Design review of a minibinder against a Methanobrevibacter DUF4325 domain-containing protein

The starting design was a helical minibinder of 75 residues with no reliably predicted position on its target, a DUF4325 domain-containing protein from Methanobrevibacter. All structures and effects described here were computed and may not reflect real binding.

Target sequence: MINEIKLADTINSNLGMRFAAEDLFNNLINDAPEIVMNFENVNFMSRSFAQEYVYQKEKNNSITIIEKNMPQNVKEMINIVISSLDD

Starting design: SQRELREALQALIDEPELSEEETEAGIEIARKIAGTPEGREVIYALYQKLPNNISAQPILDRILDEAGEAERAAQ

The two are predicted to dock like this:
């Protein structure tokens, strides 16, 4: 049972608000072992969205999240947020 | 008006570079237009113009988060 979520269609091409990341995970199917997060047509991710997204992935560590089509700027923001968590 | 504010912010975004004063003006406009989806789209463009501005980015983050919380509360 694989669920794919097209983030630009489900949320917005610009992932700019923390609450949208929270809502994304609150609406997941609990029993799905794998979810594909498809970043096609995503232009931008804010730091606060990235913080919530990373937090939610850690909180929901029983779900395997596969990320597709992630633009380089989004990868860089995620890496910045992950690096800040070591403190 | 909201349209005039969005257009003013877009004009700043269209500049090749923003001075410190123009950045502050853009942030003040962002505070006023964040309540609508149309306004937020312009704020995202401002955000992307200032990716390395360590003073502005946290402020824009807060503006967008507060607008999202207000929108959720209104539902």
């Amino acid at each position: 049972m694989i669920n794919e979520i097209k983030l630009a269609d489900t949320i917005n091409s610009n992932l700019g608000m923390r609450f949208a990341a929270e809502d994304l995970f609150n609406n997941l199917i609990n029993d799905a072992p794998e979810i594909v997060m498809n970043f096609e047509n995503v232009n931008f991710m804010s730091r606060s969205f990235a913080q919530e997204y990373v937090y939610q992935k850690e909180k929901n560590n029983s779900i395997t999240i596969i990320e597709k089509n992630m633009p380089q700027n989004v990868k860089e923001m995620i890496n910045i947020v992950i690096s800040s968590l070591d403190d | 008006s909201q349209r005039e504010l969005r257009e003013a912010l877009q004009a700043l975004i269209d500049e090749p570079e923003l001075s410190e004063e123009e950045t502050e003006a853009g942030i003040e406009i962002a505070r006023k237009i964040a309540g609508t989806p149309e306004g937020r789209e312009v704020i995202y463009a401002l955000y992307q113009k200032l990716p390395n501005n360590i003073s502005a980015q946290p402020i824009l983050d807060r503006i967008l988060d507060e607008a999202g919380e207000a929108e959720r509360a209104a539902q």

Each trial changed the working design, meaning the best one so far, and was compared with it. Changes always refer to binder residues.

Trial 1. Y47E put an acid in place of a tyrosine in helix 3, and G68A added a methyl group in helix 4. Neither old residue had contacts that could be trusted. Binding was evaluated for the pair, which hurt it in the prediction. The variant also lacked a settled position, so contacts could not explain the decline, and the changes were dropped.

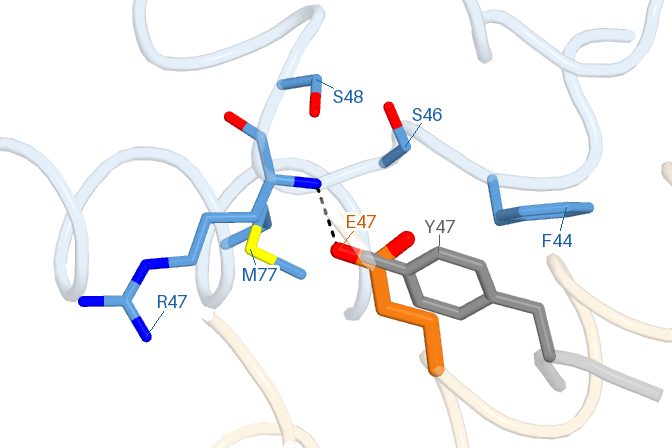
Y47E near target F44, S46, R47, S48 and M77, with the old side chain in gray, the new one in orange and target residues in blue. The close-ups each come from a single predicted structure, whose polar contacts are dashed; some don't hold up in repeat predictions, and the text doesn't count them.

Trial 2. R40K in helix 3 kept a positive charge, and L64I in helix 4 kept a hydrophobic side chain. Neither position had a known partner on the target. With these changes, predicted binding came out weaker than for the working design. Placement remained uncertain and offered no explanation, so the starting design stayed.

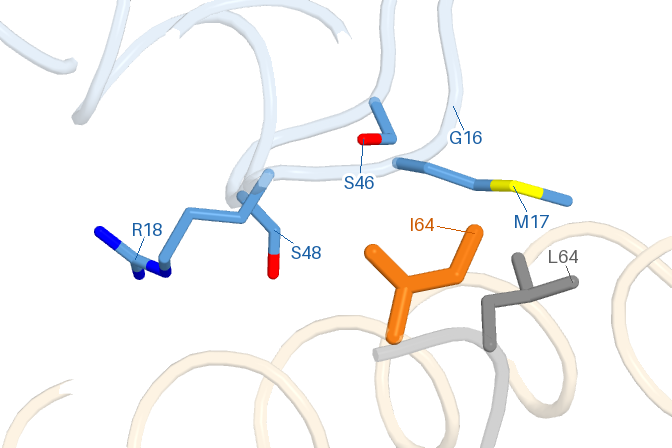
L64I with target G16, M17, R18, S46 and S48.

Trial 3. N52Y, in the loop between helices 3 and 4, and Q57W, in helix 4, replaced two amides with aromatic rings. Neither amide had an established contact. For this variant, the predicted affinity improved, and it became the working design. The binder now took a definite position, with Y52 against target I80 and W57 against target M77 and I80. Covering these hydrophobic side chains probably gave it a place to settle, although the two changes could not be credited separately.

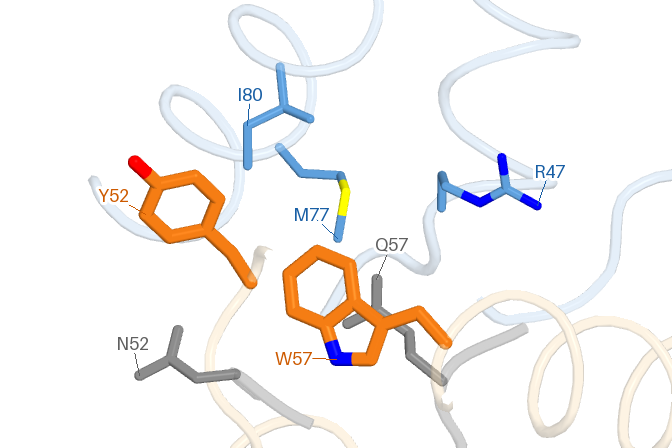
Q57W and N52Y with target R47, M77 and I80.

Trial 4. E21K reversed a charge in helix 2, at a position with no lasting target contact. Y47A removed a ring that lay against target F44 and S46 and hydrogen-bonded to the backbone of target R47. The variant showed much poorer predicted binding and was set aside. It no longer docked reliably. Losing the tyrosine's contacts was a plausible cause, but this trial could not separate that from the charge reversal.

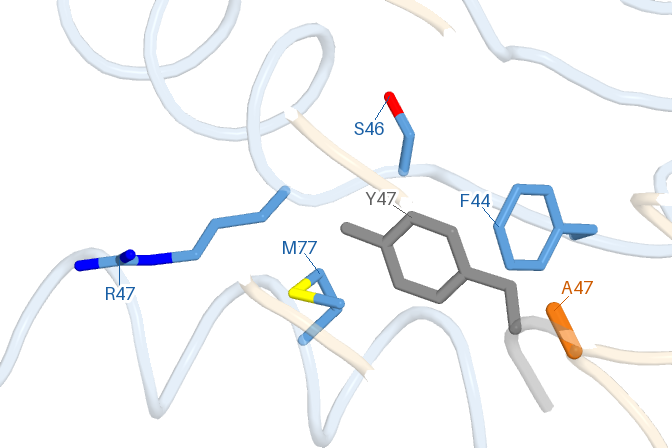
Y47A with target F44, S46, R47 and M77.

Trial 5. Y47A was made alone, removing the same contacts with target F44, S46 and R47. The variant's predicted affinity for the target decreased, and it was not kept. Its position again became uncertain, which suggested that this design relied on the tyrosine to stay seated. The larger fall in trial 4 hinted at an added cost from E21K.

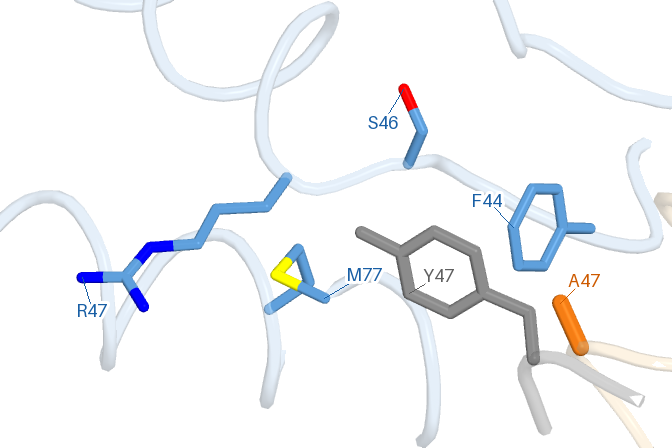
Y47A as a single change, with target F44, S46, R47 and M77.

Trial 6. Q48K lengthened and charged a helix 3 side chain that rested on target F44. Against the target, this form was predicted to perform worse than the working design and was dropped. K48 still touched target F44 but found no hydrogen-bond partner. Elsewhere, binder Y44 met target G16, and binder D65 and R72 formed salt bridges with target R18 and E22, respectively. These gains left the decline unexplained, though an unpartnered charge beside a hydrophobic ring may have been costly.

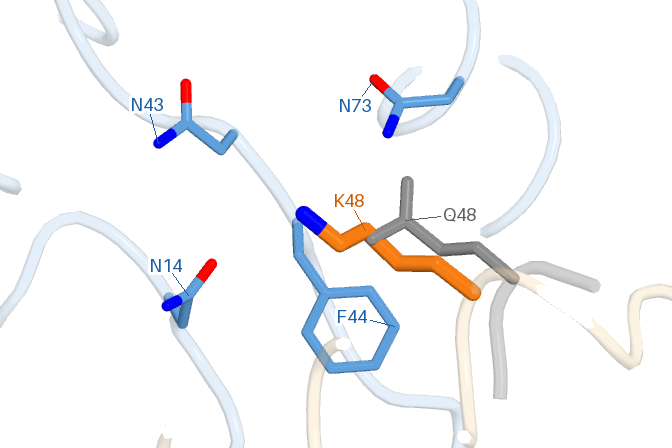
Q48K with target N14, N43, F44 and N73.

Trial 7. Y47A was combined with P51Q, which replaced a loop proline that had no persistent target contact. The tyrosine had been touching target F44, S46 and R47. Binding was evaluated for the pair, which helped it in the prediction, and both changes entered the working design. A47 and Q51 each touched target F44, and Q51 made a backbone-mediated hydrogen bond with target R47. Binder W57 moved from target M77 to R47, while binder R40 and Y44 left target M17 and F44, respectively. Since Y47A alone had been unfavorable, P51Q made the difference in this pair. The glutamine probably took over the tyrosine's role, with alanine leaving it room.

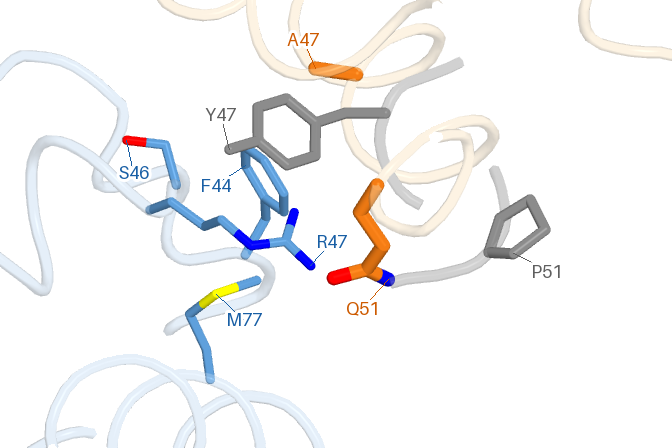
Y47A and P51Q with target F44, S46, R47 and M77.

Trial 8. A47L enlarged the side chain touching target F44, and W57Y shrank the ring lying against target R47. With these changes, predicted binding came out far weaker than for the working design, which was retained. The variant had no dependable placement. Leucine may have crowded the space now shared with binder Q51, or tyrosine may have fitted poorly at position 57.

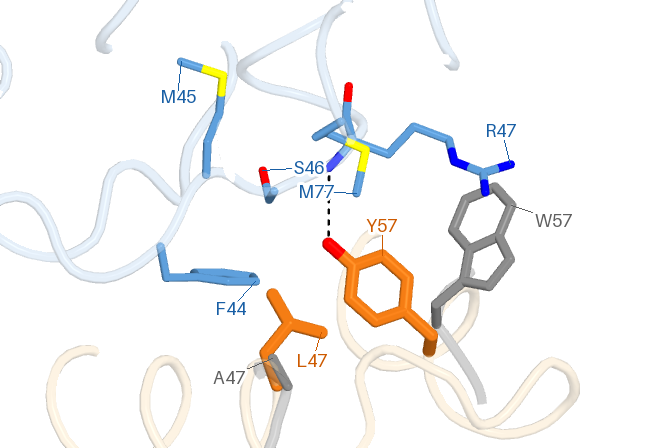
W57Y and A47L with target F44, M45, S46, R47 and M77.

Trial 9. D61N removed the charge from a helix 4 aspartate that touched target S48 and hydrogen-bonded to its backbone. For this variant, the predicted affinity declined sharply, and the aspartate was kept. N61 held no lasting contact, and the bond between binder Q51 and target R47 disappeared too. Target S48 lies near the start of a helix, where exposed backbone NH groups tend to welcome a carboxylate. A neutral amide of nearly the same shape was probably too weak an acceptor to hold that position.

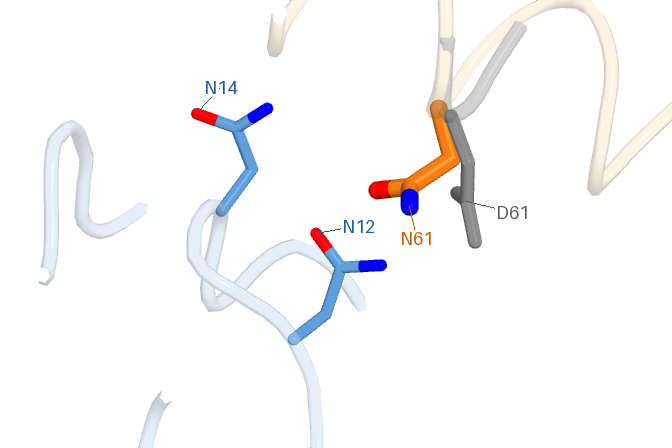
D61N with target N12 and N14, the old binder laid onto the new pose.

Trial 10. E41Y changed a helix 3 residue that only grazed target N12 and N14. D65P replaced a helix 4 aspartate that hydrogen-bonded to target S48 and the backbone of target R18. The variant showed much poorer predicted binding and was discarded. It could not be placed with confidence. Proline removed the carboxylate and could have distorted the helix, making it the likelier cause, but neither change was tested alone.

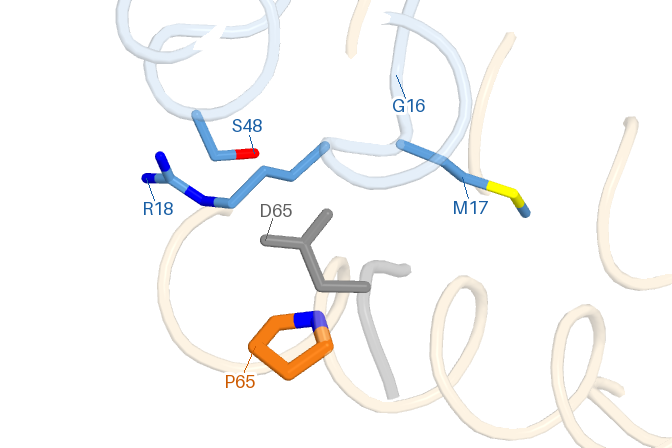
D65P with target G16, M17, R18 and S48, the variant laid onto the earlier design's pose.

Trial 11. Y44L and Q48L put two leucines in helix 3. Binder Y44 had rested on target N14, while Q48 had hydrogen-bonded to target N43 and touched target F44. The variant's predicted affinity for the target decreased greatly, and neither change was kept. No reliable docking remained. Leucine side chains cannot hydrogen-bond and may have suited these asparagine-bearing target loops poorly, although the share due to each change was unknown.

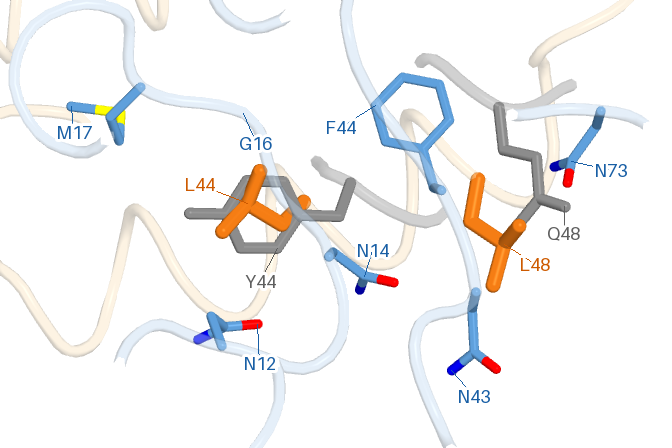
Y44L and Q48L with target N12, N14, G16, M17, N43, F44 and N73.

Trial 12. Q51M replaced the loop glutamine engaged with target F44 and R47, and E69D shortened a helix 4 residue that just brushed target F19. Against the target, this form was predicted to perform far worse than the working design and was dropped. M51 lay against target E76 and M77 instead, and D69 had no stable contact. Binder D65 traded both its hydrogen bonds for a salt bridge with target R18, while binder Y44 gained target F44 and binder Q48 bonded to target N73. The interface appeared to have shifted, and the new contacts probably did not repay the lost hydrogen bonds. Neither change could be blamed alone.

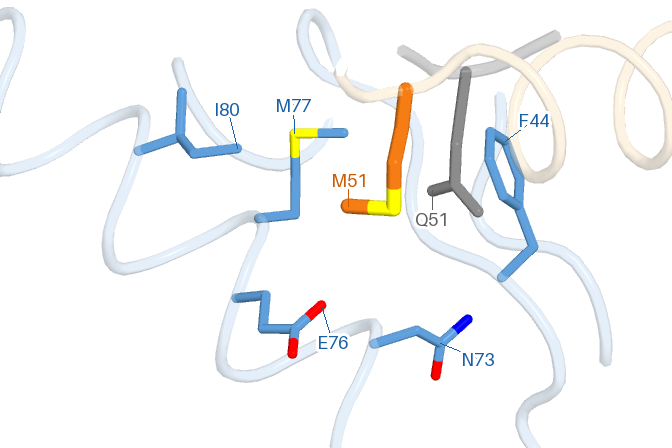
Q51M with target F44, N73, E76, M77 and I80.

Trial 13. Q48K was tried again, now alongside A47 and Q51. The old glutamine hydrogen-bonded to target N43 and touched target F44. Binding was evaluated for the change, which helped it in the prediction, so it joined the working design. K48 lay along both target residues and hydrogen-bonded to N43 through its backbone as well as its side chain. The contrast with trial 6 suggested that lysine paid off once the surrounding changes let its amino group reach acceptors.

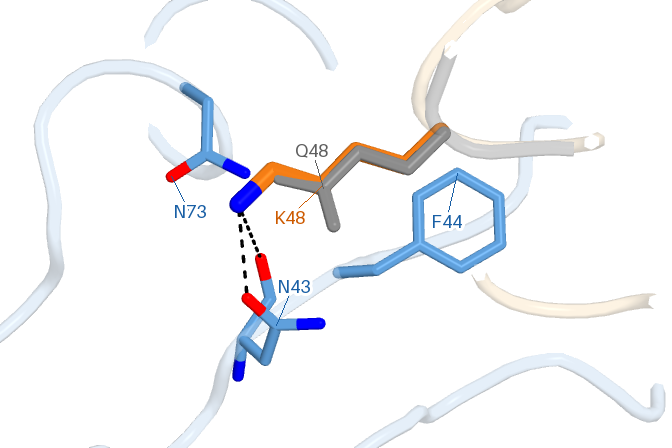
Q48K with target N43, F44 and N73.

Trial 14. W57F put a smaller, wholly nonpolar ring in place of the tryptophan against target R47. With this change, predicted binding came out far weaker than for the working design, and it was not adopted. F57 turned to target F44 and M77. Binder Q51 lost target F44 and R47, and binder Y52 lost target I80, while binder R40, E41 and Y44 gained target M17, N14 and G16, respectively. Phenylalanine may have favored the hydrophobic patch at the expense of the arginine contact.

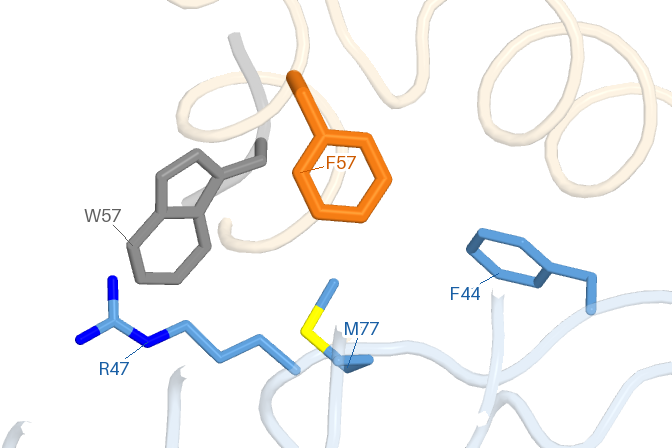
W57F with target F44, R47 and M77.

Trial 15. W57Q restored the original glutamine at the position touching target R47, and E66A removed a helix 4 acid with no regular target contact. For this variant, the predicted affinity declined, and the working design stood. Q57 still touched target R47, and A66 remained uninvolved. Binder R40 and Y44 gained contacts around target G16 and M17, but binder Y52 left target I80, and the hydrogen bonds from binder Q51 and D61 to target R47 and S48 were lost. Those losses may have outweighed the gains.

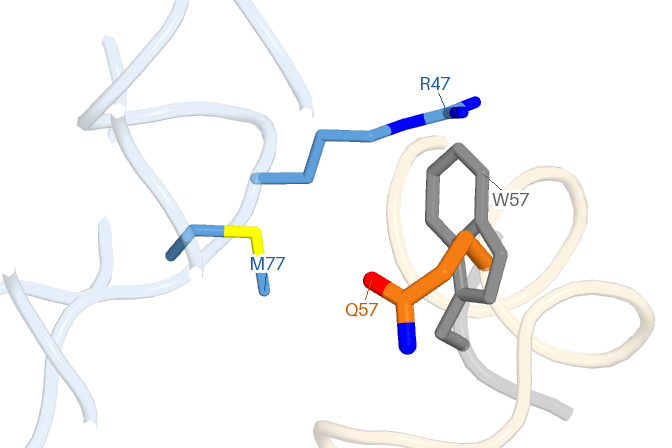
W57Q, from the variant that also carried E66A, with target R47 and M77.

Trial 16. W57Q was made alone, again replacing the ring against target R47. The variant showed essentially unchanged predicted binding, so the working design kept its tryptophan. Q57 maintained the arginine contact. Binder Q51 lost target F44 and R47, binder Y52 moved from target I80 to E76, and binder R40 and Y44 gained target M17 and G16. Similar losses had accompanied W57F, so reaching target R47 seemed to matter more than having a ring at position 57. The comparison with trial 15 also pointed to a cost from E66A, perhaps indirect, since only that variant lost the D61 hydrogen bond.

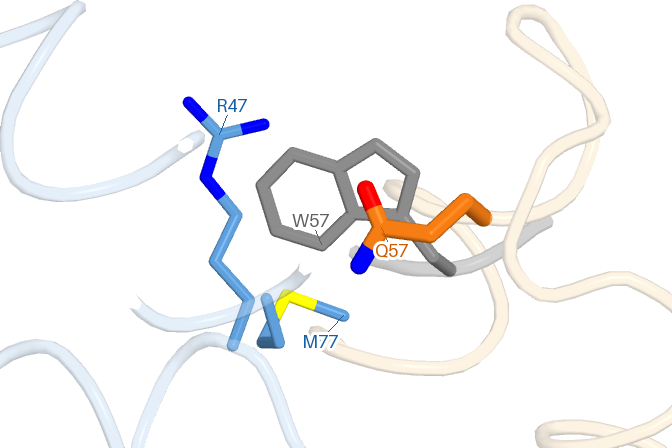
W57Q as a single change, with target R47 and M77.

The best design overall came from trial 13 and carried Y47A, Q48K, P51Q, N52Y and Q57W. It was predicted to bind far better than the starting design, with a confidently modelled interface.

Final design: SQRELREALQALIDEPELSEEETEAGIEIARKIAGTPEGREVIYALAKKLQYNISAWPILDRILDEAGEAERAAQ

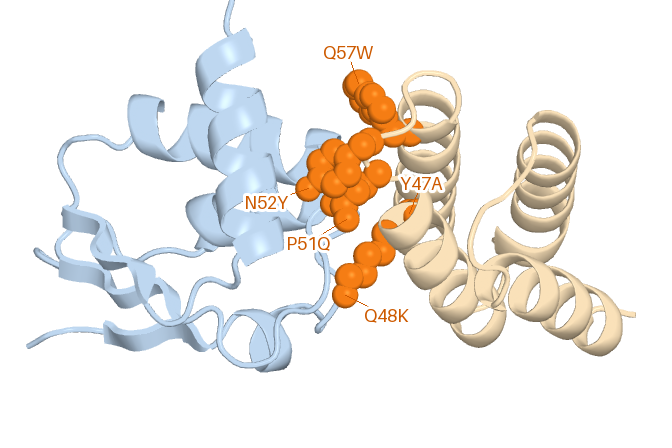
The whole final complex, with the target in pale blue, the binder in pale orange and side chains that differ from the start as orange spheres.

The predictions favored a binder that covered the target's hydrophobic F44, M77 and I80 while hydrogen-bonding around them. On the binder, this meant a small A47 against target F44, paired with a Q51 that touched target F44 and M77 and bonded with target R47. In that setting, position 48 favored a long, charged donor reaching target N43. Binder Y52 suited target I80 with its ring and target E76 with its hydroxyl. Position 57 did best with a side chain that reached target R47, whether tryptophan or glutamine.

Along helix 4, the predictions favored aspartate at 61 for the target S48 backbone, the clearest requirement for a charge. Binder D65 bonded to target S48 and the R18 backbone, R72 paired with target D23 beside F19, and in helix 3, Y44 covered target N14, though none of these three was tested alone. The predictions argued against neutralizing D61, placing phenylalanine at 57, or using A47 or K48 without the neighboring changes. With less certainty, because the changes came in pairs, they also disfavored proline at 65, leucine at 44, 47 or 48, methionine at 51 and alanine at 66.